Replacements in a nanobody designed against a MYND-type domain-containing protein from Aphanomyces

Target sequence: MEVCGHPLCVEAGTKTCSRCHVRRYCSRECQASDWKAHKPVCAARQPRWHERIPRTRVYERFVVSFQLRVEDEYVFGGEMVGTYGEQTGGEPCAPQFMAYVQLAKAKSVLPSDWTDEDDRQLMQLASGAIHSAIEQSDVVTRFGYGEQLVLRALAETIVGPLGQWVDKY

Starting nanobody sequence: QVQLVESGGGLVQSGDSLRLSCTASGRDVKILMMGWYRQAPGKRRELVADILRSGRADYADSVKGRFTISRDNTKDTVYLQMNSLKPEDTAVYYCNALGSRGMRHYWGKGTQVTVSS

Predicted starting complex, target first:
Amino acid sequence: MEVCGHPLCVEAGTKTCSRCHVRRYCSRECQASDWKAHKPVCAARQPRWHERIPRTRVYERFVVSFQLRVEDEYVFGGEMVGTYGEQTGGEPCAPQFMAYVQLAKAKSVLPSDWTDEDDRQLMQLASGAIHSAIEQSDVVTRFGYGEQLVLRALAETIVGPLGQWVDKY
Amino acid sequence: QVQLVESGGGLVQSGDSLRLSCTASGRDVKILMMGWYRQAPGKRRELVADILRSGRADYADSVKGRFTISRDNTKDTVYLQMNSLKPEDTAVYYCNALGSRGMRHYWGKGTQVTVSS
């Protein structure tokens, strides 16, 4: 059980902030008492997938969104894209990832201050990673529960519903 | 797979400096990113700093301006220079490496840093 978000409280955080659904509290009294500190980061909208994390972790998460989508296409769609396609004589991963990045830019899902340097850093990380499969349990272990859903939604925004990505290649 | 060996922890006084180092070793795995996490008693493990092979680094807000991360890619070694240490920096510091195969994170056993007031 996670601890209450109020800095002086040690009770179990059994409730969540009703606006952002992220910060946990043991009671409404602790929530109210913490509001001044919480309010600046309590967005009525949910934080975007890239917000409030280091840029190096944005790169990692973006690459993982691609890998998780590749896995979902295989497991649920029966399609061999990414590393699965590459291993069976299909298209190489790198051009597919490059196309994924271009689609992400077209969908405005990347940070607004994204630069050519970010592209270089992202591609360098990806080139070492995209040739390997990934499992949902690894994502949960790495990023915490619920993050796999965020990254799936990101990929769906980029390449569409499960199965539609194959139609583009 | 990948083994991580940390060194450099210890007991120091507020305002002092420490330098941590960590070496990754393993076969057939490229180390894409290295970094440091810390965990104080009763708290979550938190990211302190990380660094890509390119040298691009990021830091937690609580350590910016005081800590500097660097790496030697030829030795797969990451360093954390910790200046102006405060009692709230007291924690077990864990080395972390992101390996190319499966984007897997590997963890060191940790080294204790204790900062007395």

The site lay on target helices carrying R55 to Q67, E117 to A129, and D138 and R142, with loop residues P54 and S132 to I134 alongside. Numbering is sequential along each chain, not by an antibody scheme. Every structure and outcome here was computed, and none was measured.

The starting nanobody, which had no reliable docked position, was the current lead at the outset. The first candidate, S54→Q + S100→K, lengthened polar side chains in CDR2 and CDR3 and was predicted to impair binding. It had no reliable position either, so contacts could not explain the result.

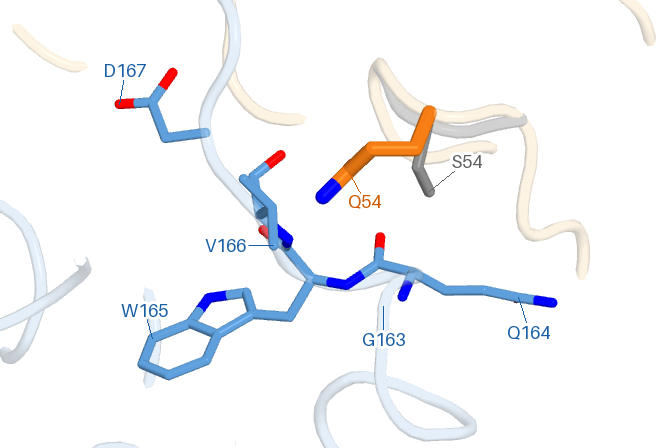
S54→Q near target G163 to D167, with the old binder overlaid on the new pose, the old side chain gray, the new one orange and target residues blue. Each close-up shows one of several predicted models, with close polar atoms joined by dashes; a bond that most other predictions lack is treated as absent in the text.

D58→G + L98→I removed a CDR2 carboxylate and shifted a branch point in CDR3. The calculation disfavored it, and the interface stayed undefined.

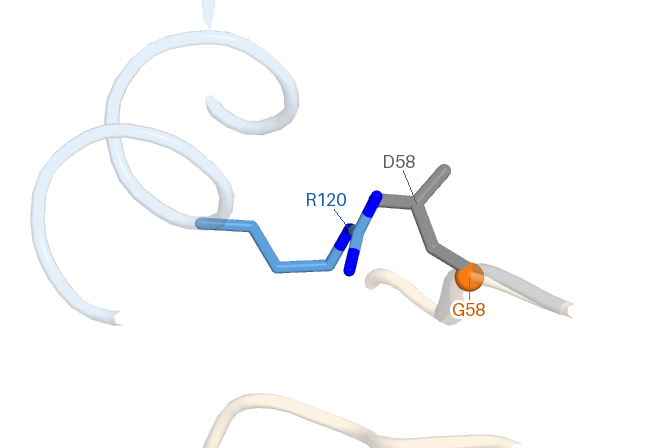
D58→G near target R120, with the old binder overlaid on the new pose.

With S100→A + M103→L, both in CDR3, the nanobody was expected to be a weaker binder. Losing a hydroxyl and trading flexible methionine for branched leucine produced no dependable pose.

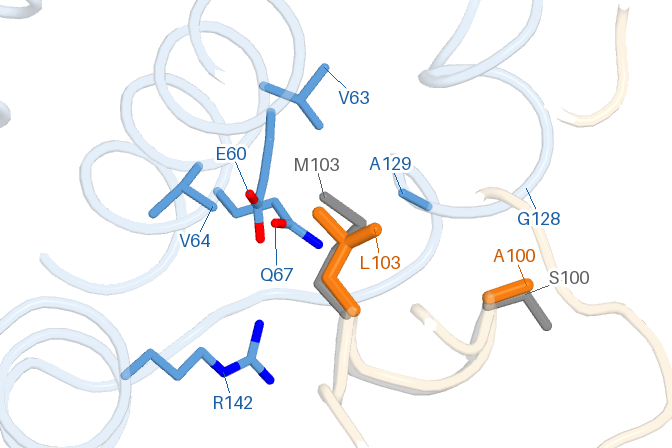
S100→A + M103→L with target E60, V63, V64, Q67, G128, A129 and R142.

D58→N was predicted to be deleterious. It removed the charge while keeping the shape, but left no trustworthy contacts to interpret.

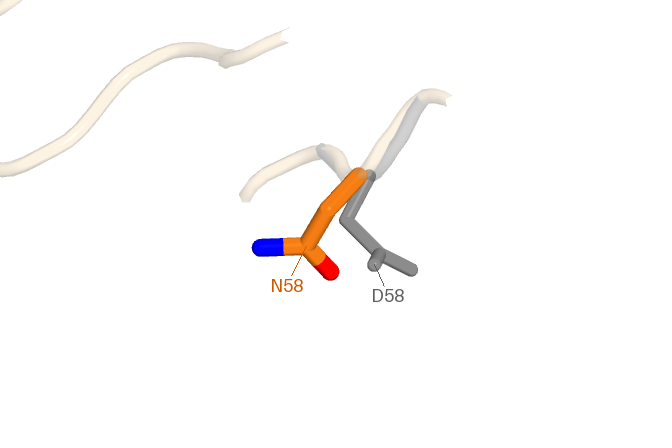
D58→N, with the old binder overlaid on the new pose and no target residue close enough to draw.

D50→Q, a longer, neutral side chain at the start of CDR2, was predicted to diminish binding. The docking remained uncertain.

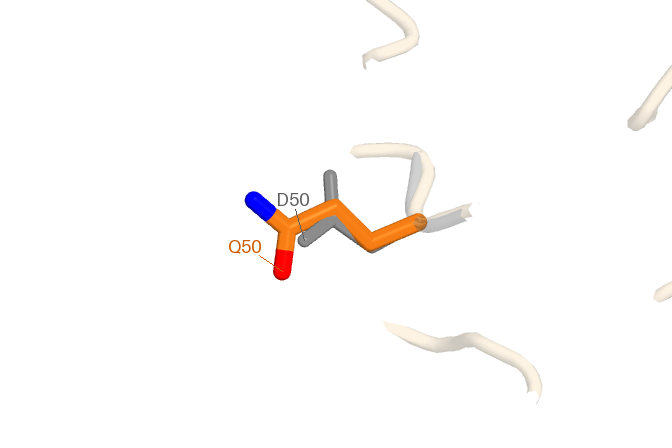
D50→Q, with the old binder overlaid on the new pose and no target residue in range.

The calculation disfavored D58→N + M103→R. This pair made the nanobody more positive without settling it on the target.

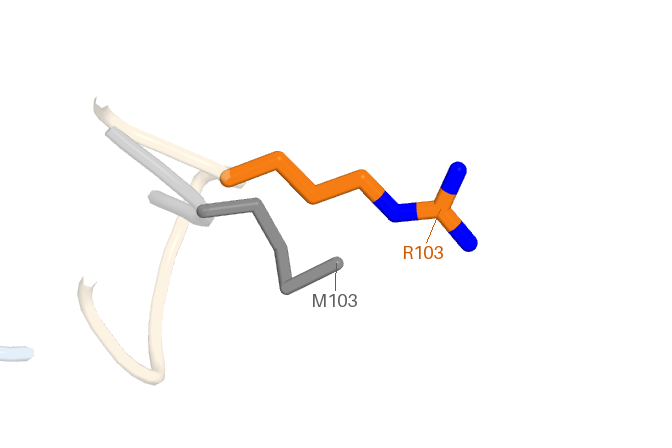
M103→R, with the old binder overlaid on the new pose and no target residue nearby.

L52→F + R56→K put a ring and a shorter basic side chain into CDR2, and was predicted to impair binding. Again, no credible interface emerged.

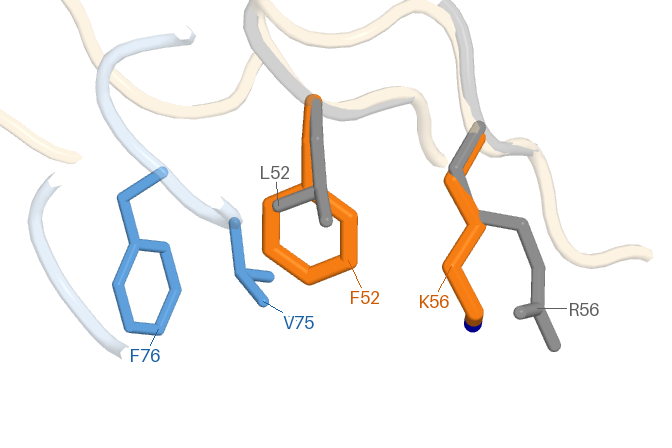
L52→F + R56→K near target V75 and F76, with the old binder overlaid on the new pose.

D50→E + L98→W was expected to be a weaker binder. Both side chains grew, but the placement was too doubtful to implicate either.

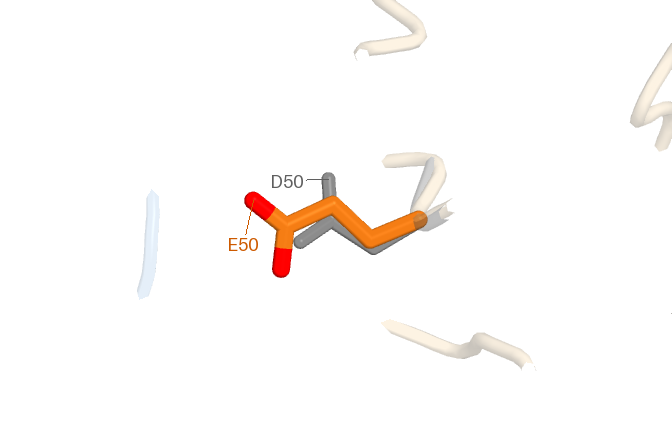
D50→E, with the old binder overlaid on the new pose and no target residue close enough to draw.

R56→H + G102→S was predicted to be deleterious. It reduced the positive charge of CDR2 and replaced a flexible CDR3 glycine, with no pose to show what mattered. The starting sequence was still the current lead.

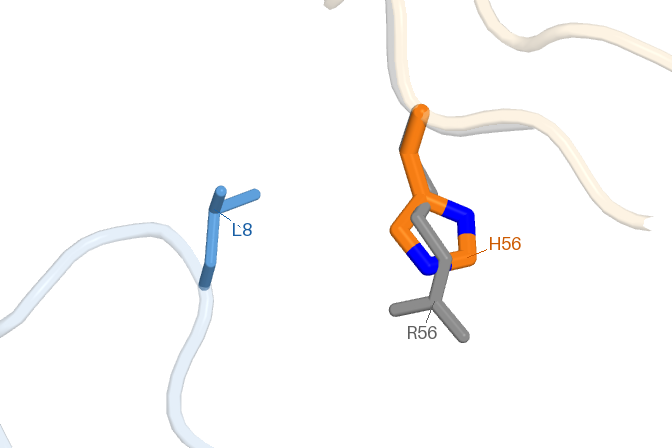
R56→H near target L8, with the old binder overlaid on the new pose.

D50→L + R53→V was predicted to boost binding greatly and became the current lead. Two charged CDR2 residues had turned hydrophobic, and a defined interface appeared, with the nanobody's L50 against target R57 and its V53 against target Q124. Arginine and glutamine both have hydrocarbon stems on which such side chains can rest, which may have helped. This comparison could not divide the credit between the replacements.

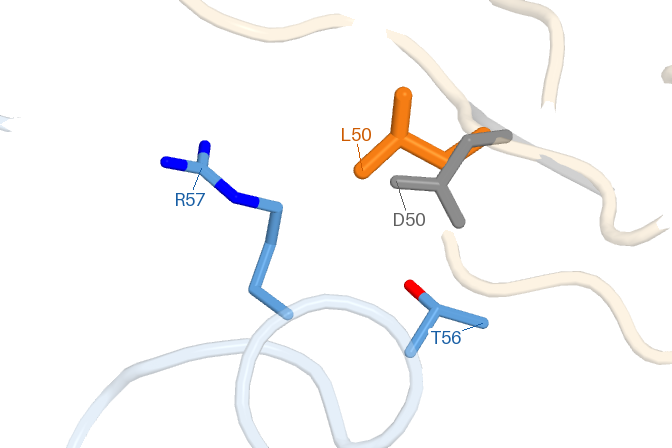
D50→L with target T56 and R57.

On that background, R56→Y + D58→Y was predicted to impair binding severely. In the current lead, the nanobody's R56 lay against target R55 and Q121 and hydrogen-bonded to target Y59. Its D58 touched target P54 and T56, with hydrogen bonds to the T56 side chain and the backbone of R55 and T56. With both tyrosines the reliable pose vanished, perhaps because these polar anchors had gone.

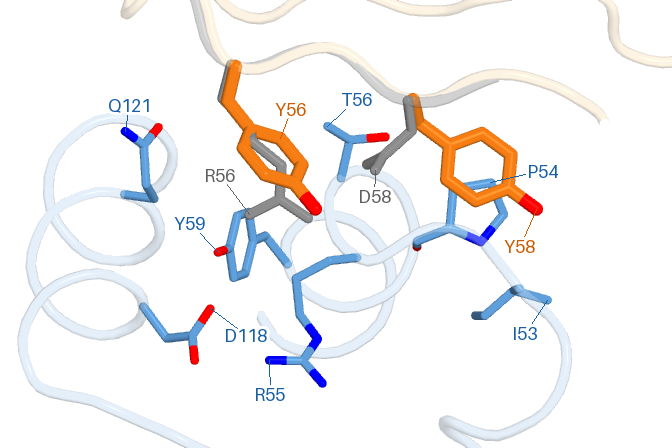
R56→Y + D58→Y overlaid on the earlier pose, with target I53 to T56, Y59, D118 and Q121.

R56→Y alone was also strongly disfavored by the calculation. The pose was lost even with the nanobody's D58 retained, suggesting that this version of the interface depended on the arginine's contacts with target R55, Y59 and Q121.

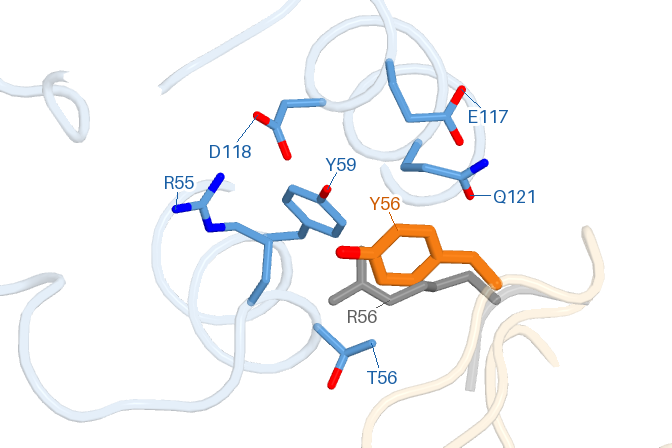
R56→Y with target R55, T56, Y59, E117, D118 and Q121.

V53→T + M103→F was predicted to diminish binding. The threonine hydrogen-bonded to target Q124, where valine had simply rested. The phenylalanine kept the methionine's contacts with target E60, V63, V64 and A129 and its backbone hydrogen bond to target R142, and also reached target Q67 and L125. These additions did not explain the decline, though a rigid ring might have fitted less comfortably than methionine. The current lead stayed.

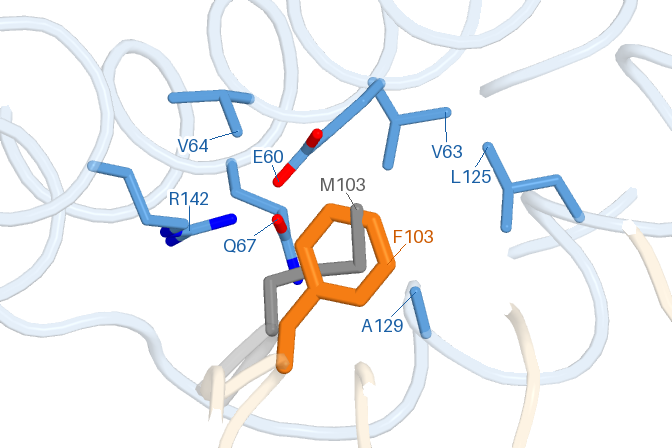
M103→F with target E60, V63, V64, Q67, L125, A129 and R142.

L50→D + D58→Y was expected to be a stronger binder and became the current lead. Where leucine had only leaned on target R57, the restored aspartate formed a salt bridge with it, and also touched and hydrogen-bonded to target T56. The nanobody's Y58 gave up the hydrogen bonds of D58 and lay against target P54, a natural partner for an aromatic ring. In effect, the acidic anchor had moved from nanobody position 58 to 50.

Elsewhere, the nanobody's M33 gained contact with target R57, its R56 formed a salt bridge with target D118, and its L47 lost contact with target P54. Since L50 had proved dispensable, V53 looked the likelier source of the earlier gain, although R53→V was never tested alone.

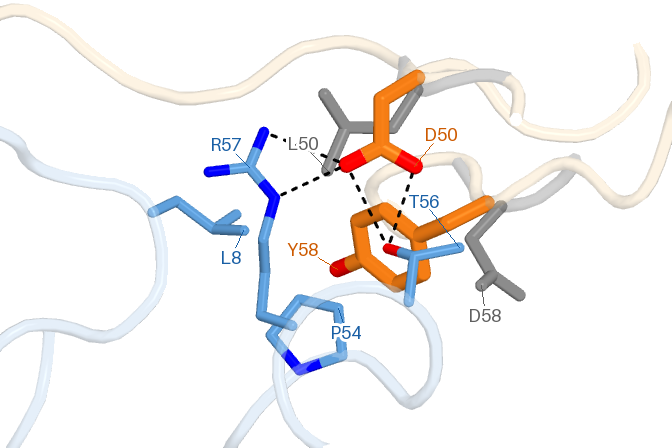
L50→D + D58→Y with target L8, P54, T56 and R57, the old binder overlaid on the new pose.

D50→W + R101→N was predicted to be highly deleterious, and no dependable pose survived. The nanobody's R101, in CDR3, had only grazed target S132, whereas its D50 had engaged target T56 and R57. A bulky, uncharged ring in place of that anchor was the more plausible cause, but the two effects were not separated.

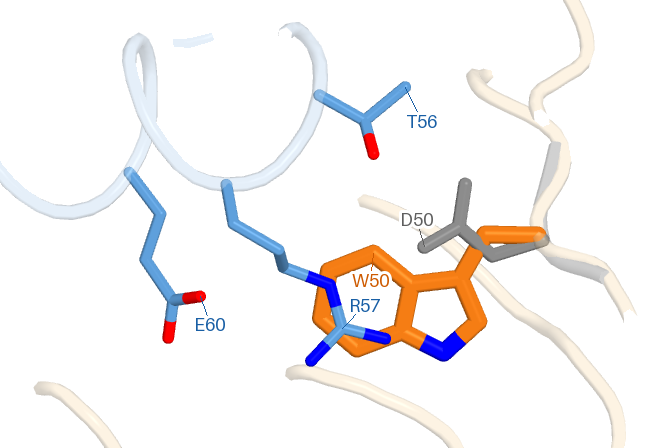
D50→W overlaid on the earlier pose, with target T56, R57 and E60.

The calculation heavily disfavored Y58→S + G102→S, which also left the docking uncertain. Serine at nanobody position 58 offered little surface to cover target P54. The nanobody's G102 had made a backbone hydrogen bond to target S132, and adding a side chain may have crowded or reshaped that part of CDR3. Either could have been responsible.

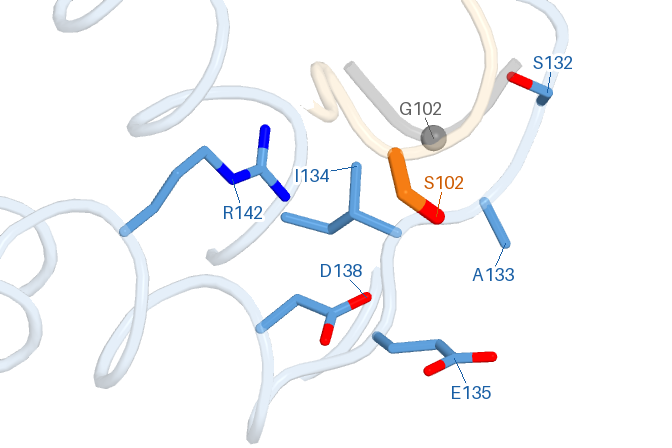
G102→S overlaid on the earlier pose, with target S132 to E135, D138 and R142.

R56→Y, now made alongside D50 and Y58, was predicted to improve binding and became the current lead. The arginine's salt bridge to target D118, hydrogen bond to target Y59 and contact with target R55 disappeared. The tyrosine instead lay against target T56, Y59 and Q121, and the nanobody's L47 regained contact with target P54.

This candidate differed from the strongly disfavored R56→Y + D58→Y candidate only in having aspartate rather than leucine at position 50. A reasonable inference was that, once D50 anchored CDR2 to target T56 and R57, position 56 could afford to exchange polar bonds for aromatic packing.

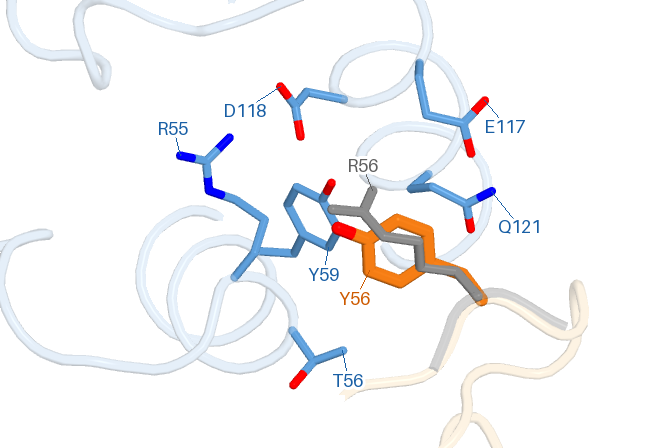
R56→Y with target R55, T56, Y59, E117, D118 and Q121.

S54→P + G102→E was expected to be a far weaker binder and lost the reliable pose. Proline could not keep the hydrogen bond from the nanobody's S54 to target Q121, and would have constrained CDR2. The nanobody's G102 had lightly brushed target S132, A133, I134, D138 and R142, so glutamate may have met crowding or repulsion from D138. Neither replacement was tested separately.

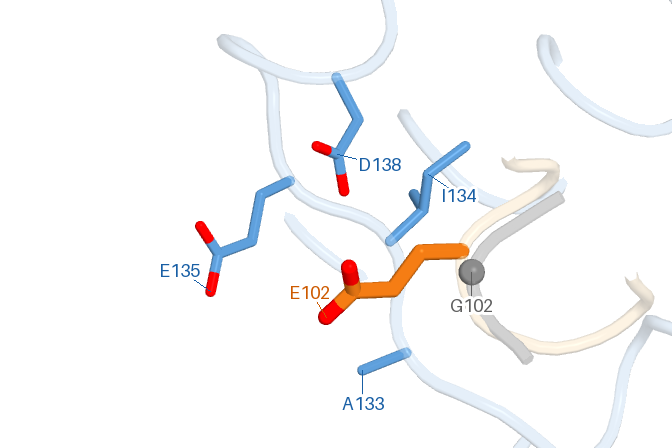
G102→E overlaid on the earlier pose, with target A133, I134, E135 and D138.

The best design overall therefore carried R53→V + R56→Y + D58→Y, with the original D50 restored. It was predicted to bind far better than the start, although confidence in its modelled interface was only moderate.

Final nanobody sequence: QVQLVESGGGLVQSGDSLRLSCTASGRDVKILMMGWYRQAPGKRRELVADILVSGYAYYADSVKGRFTISRDNTKDTVYLQMNSLKPEDTAVYYCNALGSRGMRHYWGKGTQVTVSS

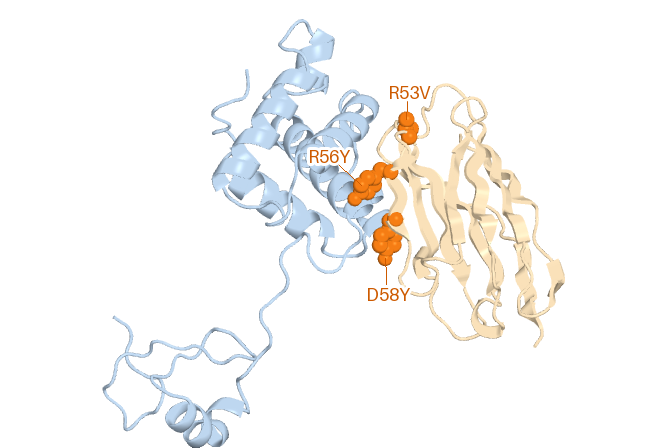
The whole final complex, with the target pale blue, the binder pale orange and side chains differing from the start as orange spheres.

For this target, the predictions favored a CDR2 with an acidic anchor and aromatic packing. Nanobody D50 paired with target T56 and R57, and framework Y37 also hydrogen-bonded to R57. Around that anchor, nanobody Y58 and L47 covered target P54, while nanobody L52 and Y56 met target T56, Y59 and Q121. Nanobody S54 supplied a small hydrogen-bonding group for target Q121, and a small hydrophobic valine at position 53 featured in every improved design.

The rest of the modelled interface came from residues that stayed as they began. In CDR1, L32 rested on target L125, G128 and A129. In CDR3, the flexible, hydrophobic M103 lay against target E60, V63, V64 and A129, with its backbone bonded to target R142. Nanobody L98 and H105 met target E60, the histidine hydrogen-bonding to it and also touching R142, and nanobody R104 lay against target D138.

The predictions argued most clearly against tyrosine at nanobody position 56 when leucine replaced the D50 anchor. They also disfavored every candidate that replaced G102 or M103, and those with tryptophan at 50, proline at 54 or serine at 58, though all of these warnings came from paired replacements.